Nanobody mutations against a Ner winged helix-turn-helix protein

The nanobody covers a surface of helices and adjoining loops, with both charged and nonpolar side chains, on a Ner winged helix-turn-helix DNA-binding domain-containing protein from Acetobacteraceae. All structures here, and all judgments of whether a mutation helps, harms or preserves binding, come from computation rather than measurement.

The target sequence, possibly one domain of the protein: MAQKPMGMHPEDIKAALRKMFGSLAAFSVMIGRDSRAVSKTIATPGYSVPIEREIAKALKVAVKAIWPDRYHSDGTPVSFVVPRIPTALRGSAHRQNEVAA

The starting nanobody: QVQLVESGGGLVQAGGSLRLSCAASGFTSTSKVMHWYRQAPGKEREWVAAIDVDDGSTHYADSVKGRFTISRDNAKNTVYLQMNSLKPEDTAVYYCNVSVMTRILDFRNYWGQGTQVTVSA

Computed backbone of the complex, before any changes:
């Protein structure tokens, strides 16, 4: 049985991006986002799947290889759910996990 | 190839201090972030601290902030973890780690064999 892949530690991701682009803020602006957006994406699972993909593209690593816990085995992103969904969200109850940090 | 060797573990009473060392050799990569992890019996390995050996920036897990200090001596290719105000909860095997981007689409992780830290109440 293969061991669960570890992914990239946030500090490894940040160090690689800083070396390529000078800062996380510079990379955020380069991809057309708020200057803190890349930093928030690294820290907070589910903050932005599109930004996760931009980071993966920049590092030339598959997005699931960077964040194995943020993606299902088929490569689709994990849904992040508030633990209590208000009853105003009728139909079937949907639960989205807060990504463990 | 990179080899990592930890030392400096031991038995210490709560409130005491220890300094761990991680000597790196096999210099195939010039830029890296060096990490300390720890693993207590029956628990998952936990990240503790990191230092970017190029710019000296440091990062800590919340559980050790203010008590542990990571530092480097680049001339000796050695990273240190100064552990102060130790608690029984800090008891674990401490591992040094570096992840190196080898080629497109891959990371390679290098781990030391670990050094035991035991903090008695």
């Amino acid at each position: 049985m293969a061991q669960k892949p570890m992914g990239m530690h946030p500090e490894d991701i940040k160090a690689a991006l800083r070396k390529m682009f000078g800062s996380l803020a510079a990379f955020s602006v380069m991809i057309g986002r708020d200057s803190r957006a890349v930093s928030k994406t690294i820290a907070t699972p589910g903050y932005s799947v599109p930004i996760e993909r931009e980071i993966a593209k920049a590092l030339k690593v598959a997005v699931k290889a960077i964040w194995p816990d943020r993606y299902h085995s088929d490569g689709t992103p994990v849904s992040f759910v508030v633990p209590r969904i208000p009853t105003a969200l009728r139909g079937s109850a949907h639960r989205q996990n807060e990504v463990a940090a | 190839q990179v080899q990592l060797v930890e030392s400096g573990g031991g038995l210490v009473q709560a409130g005491g201090s220890l300094r761990l060392s991680c000597a790196a050799s096999g210099f195939t990569s010039t830029s890296k972030v060096m990490h300390w992890y720890r693993q207590a019996p029956g628990k998952e390995r936990e990240w503790v601290a990191a230092i970017d050996v190029d710019d000296g920036s440091t990062h800590y897990a919340d559980s050790v902030k203010g008590r542990f200090t990571i530092s480097r001596d680049n001339a000796k290719n050695t990273v240190y973890l100064q552990m102060n105000s130790l608690k029984p909860e800090d008891t674990a095997v401490y591992y040094c780690n570096v992840s190196v981007m080898t080629r497109i689409l891959d990371f390679r992780n290098y781990w030391g064999q670990g050094t035991q830290v035991t903090v008695s109440a």

Numbering runs sequentially along each chain, without an antibody scheme. At the start, binder H35 in CDR1, framework W47 and H59 in CDR2 hydrogen-bond to target D12, H9 and E11, respectively. In CDR3, M101 and L105 lie against target V61, and F107 against target M8. Every mutation is in the binder, and each variant is compared with the parent sequence, meaning the best design so far.

D52L/F107W changes a CDR2 aspartate that grazes target A15 and K19, and the phenylalanine resting on target M8. The variant ranks far lower. It cannot be placed reliably on the target, so contacts do not show whether the lost charge or the larger ring is responsible.

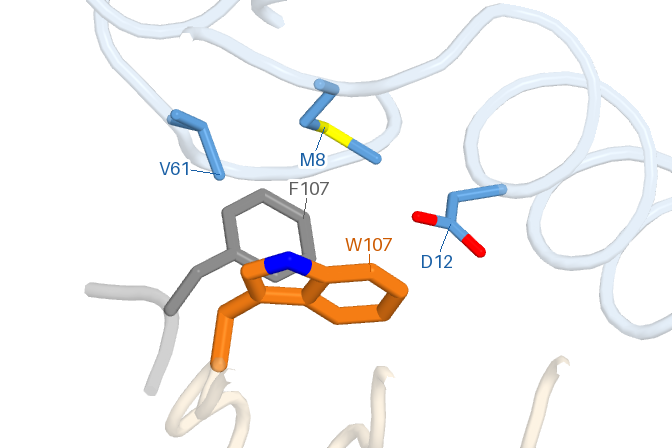
F107W laid onto the earlier design's pose, with the old side chain gray, the new one orange and target M8, D12 and V61 blue. Each close-up shows one of several predicted models, with close polar atoms joined by dashes; only those that persist from model to model count as bonds in the text.

S29F/V33I enlarges two CDR1 residues: S29, which has no lasting target contact, and V33, which lightly touches target E11, D12 and A15. It is expected to be a weaker binder. Its pose is uncertain, though space beside that target helix may be limited.

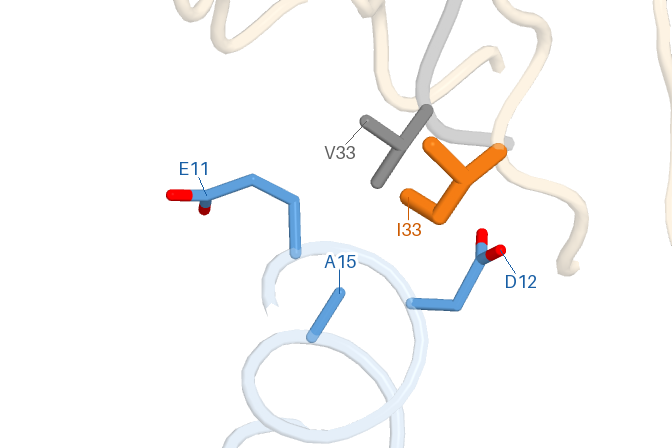
V33I beside target E11, D12 and A15.

S31Y/F107G puts a ring on CDR1 S31, at the edge of target K19, and removes the ring that meets target M8. This variant is far inferior by the score and has no dependable pose. Glycine would leave the methionine uncovered, but the tyrosine could also contribute.

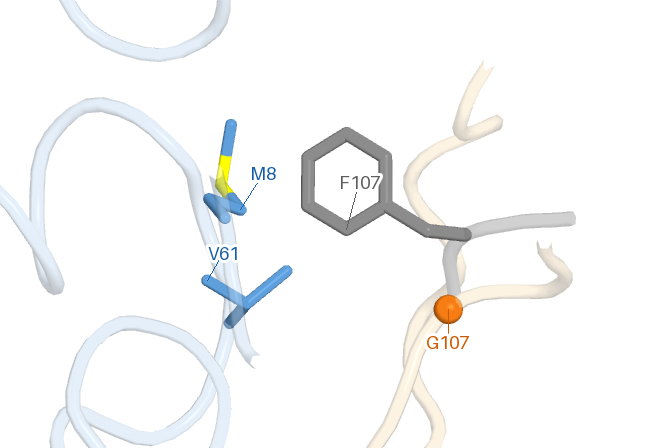
F107G with target M8 and V61.

H35Q/I104F replaces the histidine that lies against target H9 and bonds to D12, along with a CDR3 isoleucine that brushes target K60. It ranks far lower, with no clear binding geometry. Glutamine can donate a hydrogen bond, but may not reproduce the fit of the flat ring.

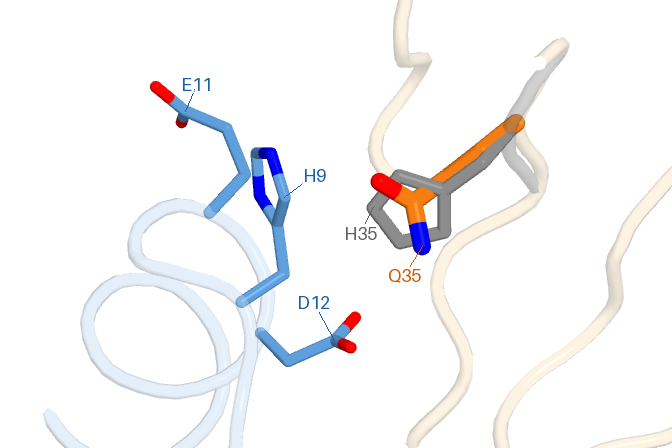
H35Q laid onto the earlier pose, near target H9, E11 and D12.

A50R/F107L alters CDR2 A50, which makes no consistent contact, and the ring over target M8. Much weaker binding is predicted, and the pose is unresolved. Arginine may crowd the interface, or leucine may cover the methionine less well.

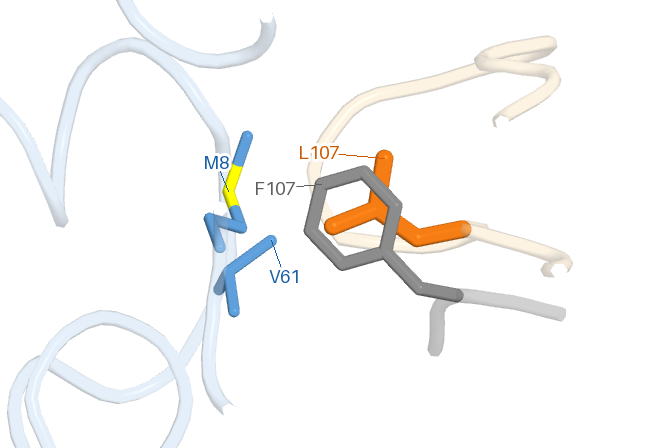
F107L laid onto the earlier pose, with target M8 and V61.

I104N/L105D makes two CDR3 residues polar. I104 only skims target K60, whereas L105 forms a backbone hydrogen bond with it and leans on target V61. The variant ranks about level with the parent sequence and is not adopted. N104 has no regular contact, and D105 only grazes target K60, V61 and A62, suggesting that neither hydrophobic side chain is essential.

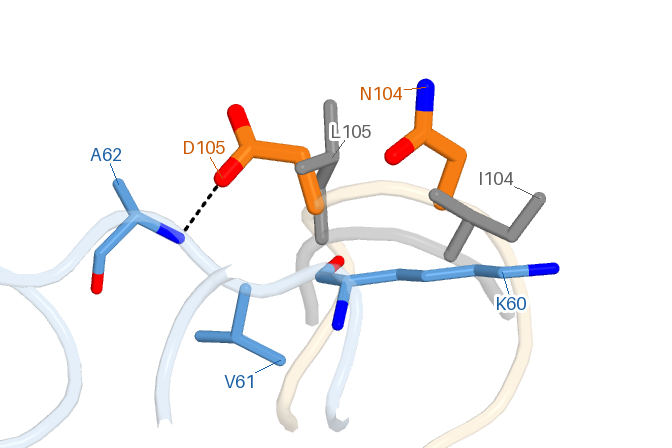
I104N/L105D beside target K60, V61 and A62.

A50L/S99G enlarges the noncontacting A50 and trims a CDR3 serine in marginal contact with target D12. By the score it is far inferior, and no reliable pose emerges. Both larger residues tried at position 50 accompany large losses, which hints at a tight space.

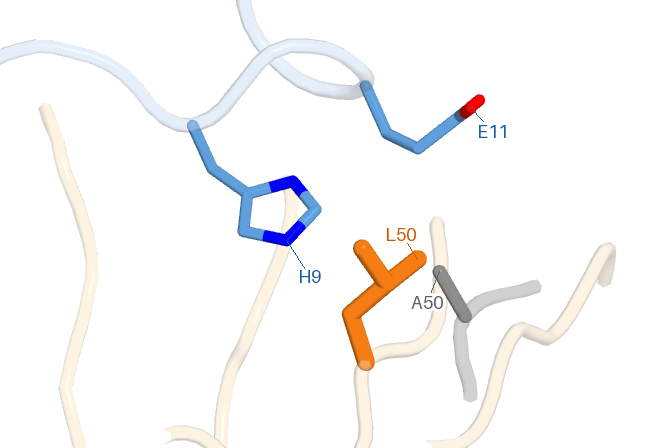
A50L near target H9 and E11.

V33E/A50L combines that leucine with an acid in place of the valine bordering target E11, D12 and A15. It ranks far lower and has no settled pose. Repulsion from the two target carboxylates is plausible, but cannot be separated from the effect of A50L.

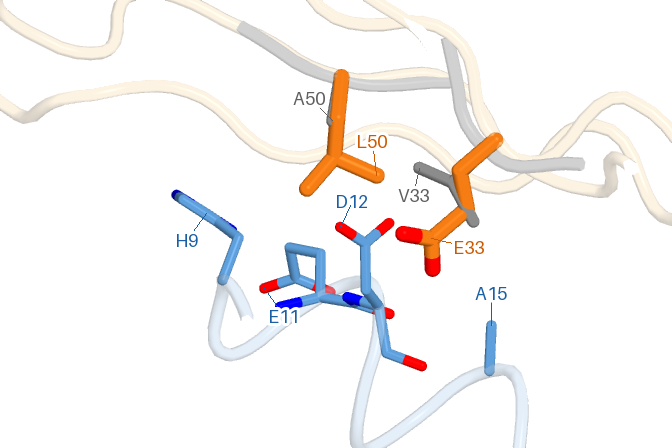
V33E/A50L laid onto the earlier pose, with target H9, E11, D12 and A15.

K32S/F107W removes a CDR1 lysine that just reaches target K19 and enlarges the ring on target M8. Predicted binding is essentially unchanged, and the parent sequence stays. S32 still grazes target K19, while W107 meets target M8 and D12. Tryptophan thus seems tolerable, pointing to D52L as the earlier problem unless K32S compensates here.

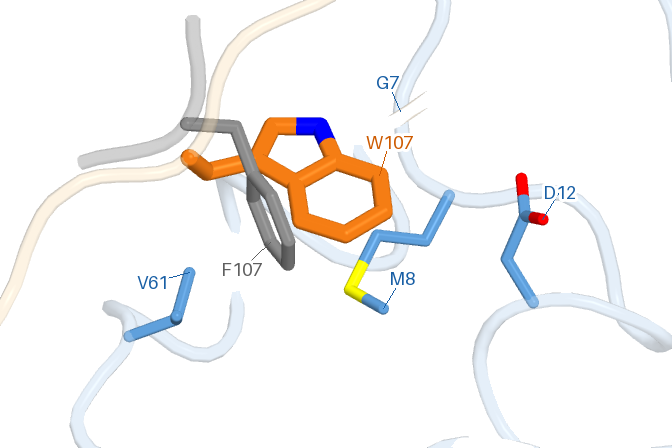
F107W among target G7, M8, D12 and V61.

K32Q/R103G removes two positive charges, the lysine near target K19 and a CDR3 arginine with no persistent contact. The variant is superior by the score and becomes the parent sequence. Q32 touches target K19 only lightly and G103 gains no partner, so their contacts do not explain the gain. Less repulsion from target lysines or a freer loop might.

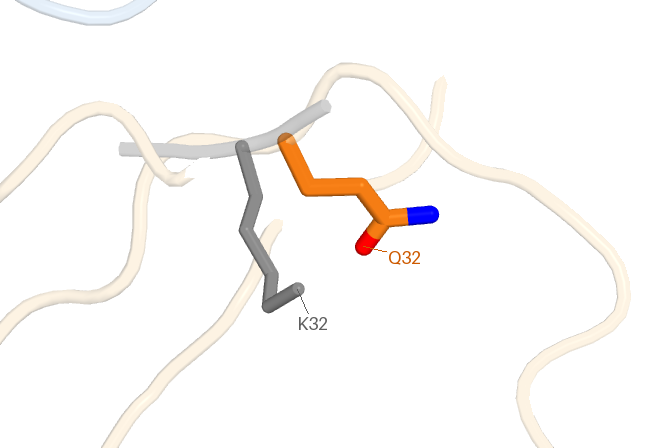
K32Q, with no target residue close enough to be drawn.

L105W/N109P changes two CDR3 residues. L105 now lies against target K60 and V61 and makes backbone hydrogen bonds with K60 and A62, while N109 brushes target M6. The variant ranks lower. W105 keeps the packing but loses the bond to target A62, P109 has no stable contact, and binder F107 leaves target A65. Either the bulk or the rigid proline may distort the loop.

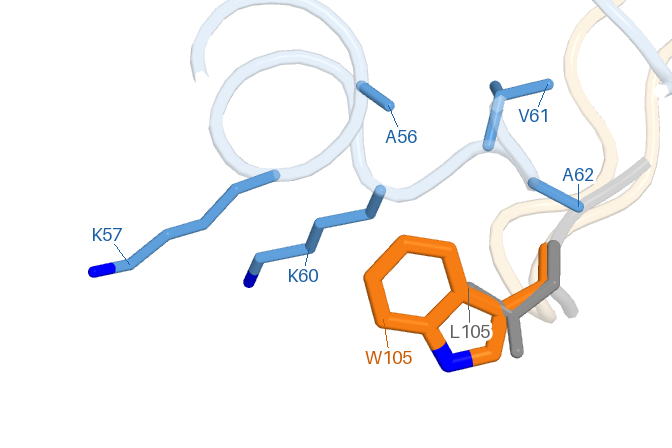
L105W with target A56, K57, K60, V61 and A62.

S31T/H59Y alters the serine bordering target K19 and the histidine that rests on and bonds to target E11. It is expected to be a much weaker binder, and its placement is uncertain. The longer tyrosine may be unable to preserve the hydrogen bond, although it is not tested alone.

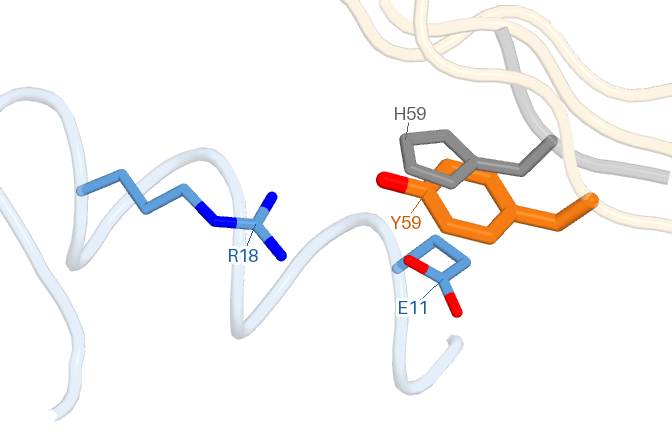
H59Y near target E11 and R18.

H35S/F107M replaces the histidine engaging target H9 and D12, and the phenylalanine that now covers target G7, M8 and A65. The result is far inferior by the score. No trustworthy pose is found, plausibly because two well-fitted rings disappear together.

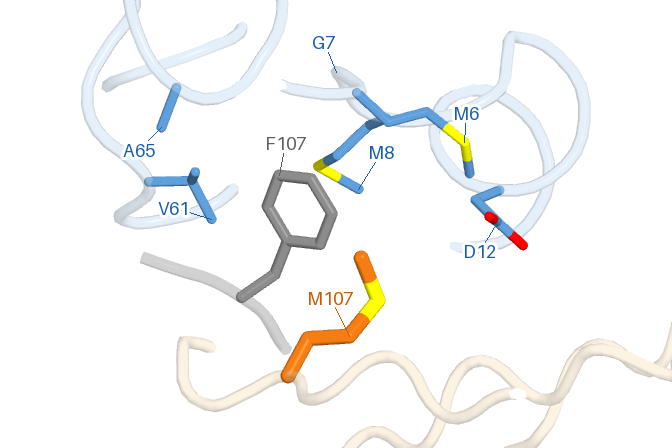
F107M laid onto the earlier pose, among target M6, G7, M8, D12, V61 and A65.

V33D/D54Q puts an acid at the valine beside target E11, D12 and A15, and neutralizes a CDR2 aspartate that forms a salt bridge with target K19. It ranks far lower, without a defined pose. Both acids tried at position 33 fit the idea of charge repulsion, but losing the salt bridge could matter too.

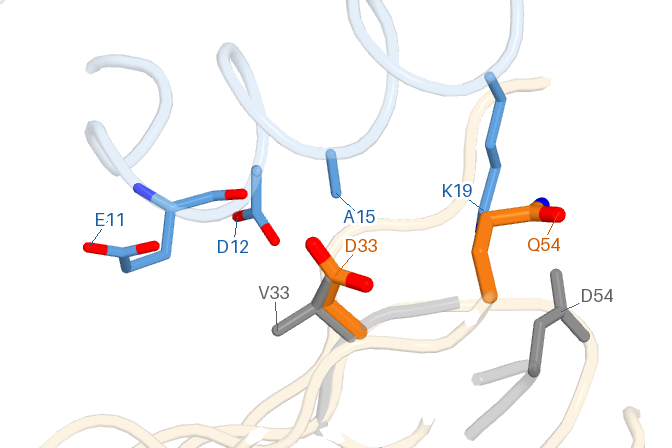
V33D/D54Q laid onto the earlier pose, with target E11, D12, A15 and K19.

S99T/L105F enlarges the serine grazing target D12 and the leucine running along target K60, V61 and A62. Predicted binding is much weaker. T99 gains a hydrogen bond to target D12 and binder F107 reaches target V61, but F105 loses the backbone bond to target A62 and binder M101 comes off V61. Both aromatic residues tried at 105 lack that bond, so bulk may shift the loop at a cost the new contacts cannot repay.

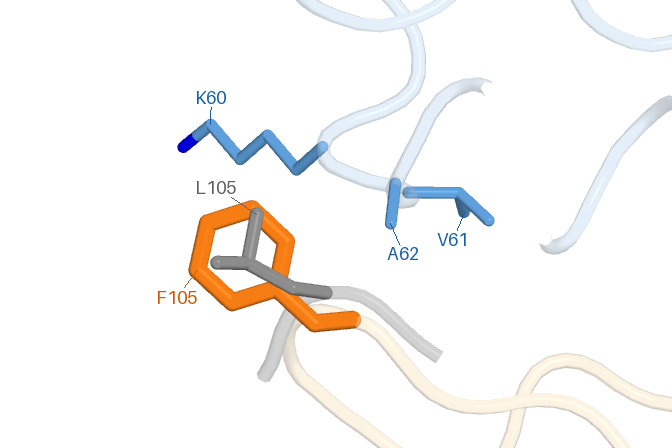
L105F beside target K60, V61 and A62.

S31I/L105G replaces the serine near target K19 and removes the side chain lying on target K60 and V61. This variant ranks higher and is carried forward as the parent sequence. G105 keeps the backbone bonds to target K60 and A62, and binder M101 gains target L59. I31 makes no sustained contact, and binder D52 loses a salt bridge to target K19. Glycine may let CDR3 settle more comfortably, though the isoleucine's share is unknown.

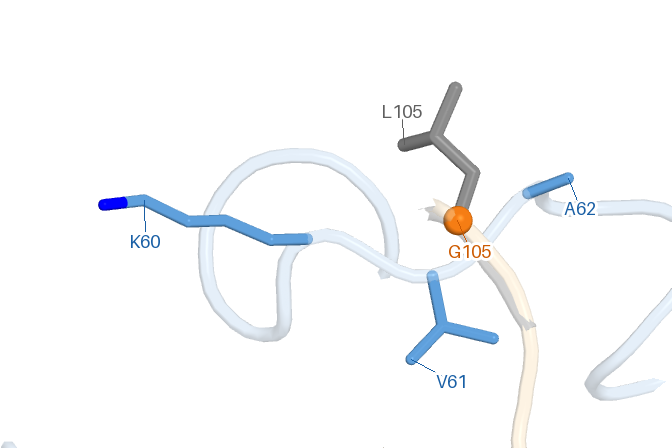
L105G beside target K60, V61 and A62.

M101V/G105N shortens the methionine spanning target M8, A16, L59 and V61, and adds a side chain to the glycine bonded to target K60 and A62. It is inferior by the score. Both new residues make only glancing contacts and those backbone bonds vanish, although binder D52 gains a salt bridge to target R18. Valine may be too short for the nonpolar patch, and asparagine may reshape the loop.

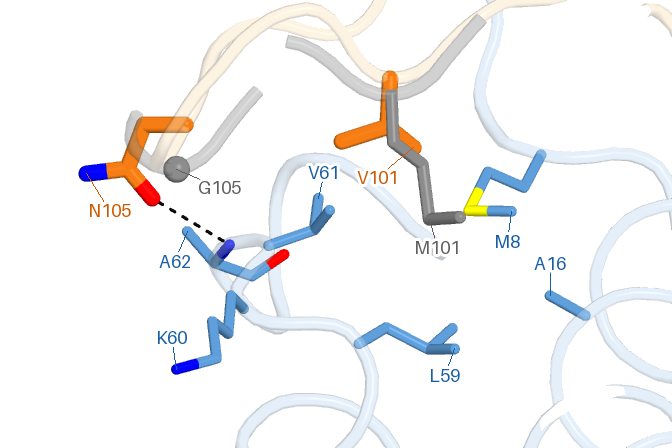
M101V/G105N with target M8, A16, L59, K60, V61 and A62.

M101L/D106G changes the same methionine and a CDR3 aspartate that skims target K60, V61 and A65. The variant is expected to be a stronger binder and becomes the parent sequence. L101 rests on target M8, G106 makes a backbone hydrogen bond with target K60 as G105 gives up its bonds, and binder F107 gains target V61. Removing a charge beside a nonpolar surface and adding flexibility may improve the loop's fit, but neither mutation is isolated.

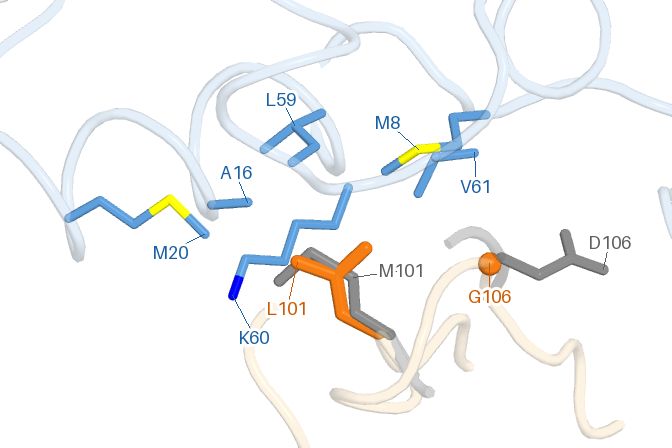
M101L/D106G, with the old binder laid onto the new pose, near target M8, A16, M20, L59, K60 and V61.

The best design overall carries S31I/K32Q/M101L/R103G/L105G/D106G, ranks far higher than the start and has a confidently predicted interface: QVQLVESGGGLVQAGGSLRLSCAASGFTSTIQVMHWYRQAPGKEREWVAAIDVDDGSTHYADSVKGRFTISRDNAKNTVYLQMNSLKPEDTAVYYCNVSVLTGIGGFRNYWGQGTQVTVSA

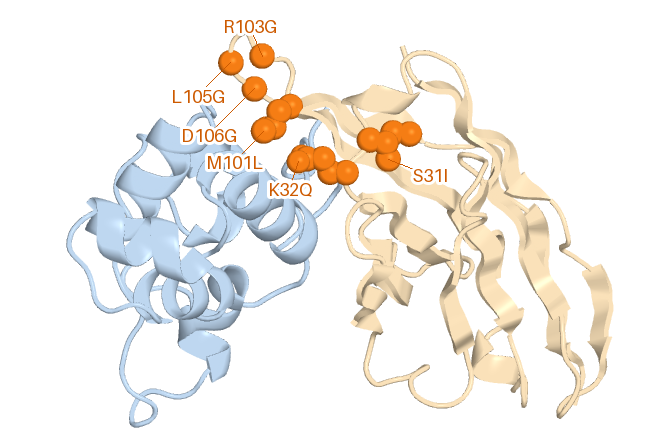
The whole final complex, with the target pale blue, the binder pale orange and side chains that differ from the start as orange spheres.

The predictions favor a binder that meets target H9, E11 and D12 with hydrogen-bonding rings, supplied here by W47, H59 and H35. Beside them, they favor an aromatic residue at binder position 107 covering target G7, M8, V61 and A65, and a nonpolar side chain at 101, leucine or methionine, long enough to reach target M8. Binder Y37 covers target M6, neutral Q32 lies against target A15 and K19, and V33 meets target E11. Along target K60, the preferred CDR3 is rich in glycine and hydrogen-bonds through its backbone.

The predictions disfavor replacing binder H35 or H59, enlarging A50, placing an acid at 33 or an aromatic residue at 105, and removing the ring at 107. Binder D52 and D54, near target K19, also seem worth keeping. Because every variant pairs two mutations, these preferences for single positions remain inferences.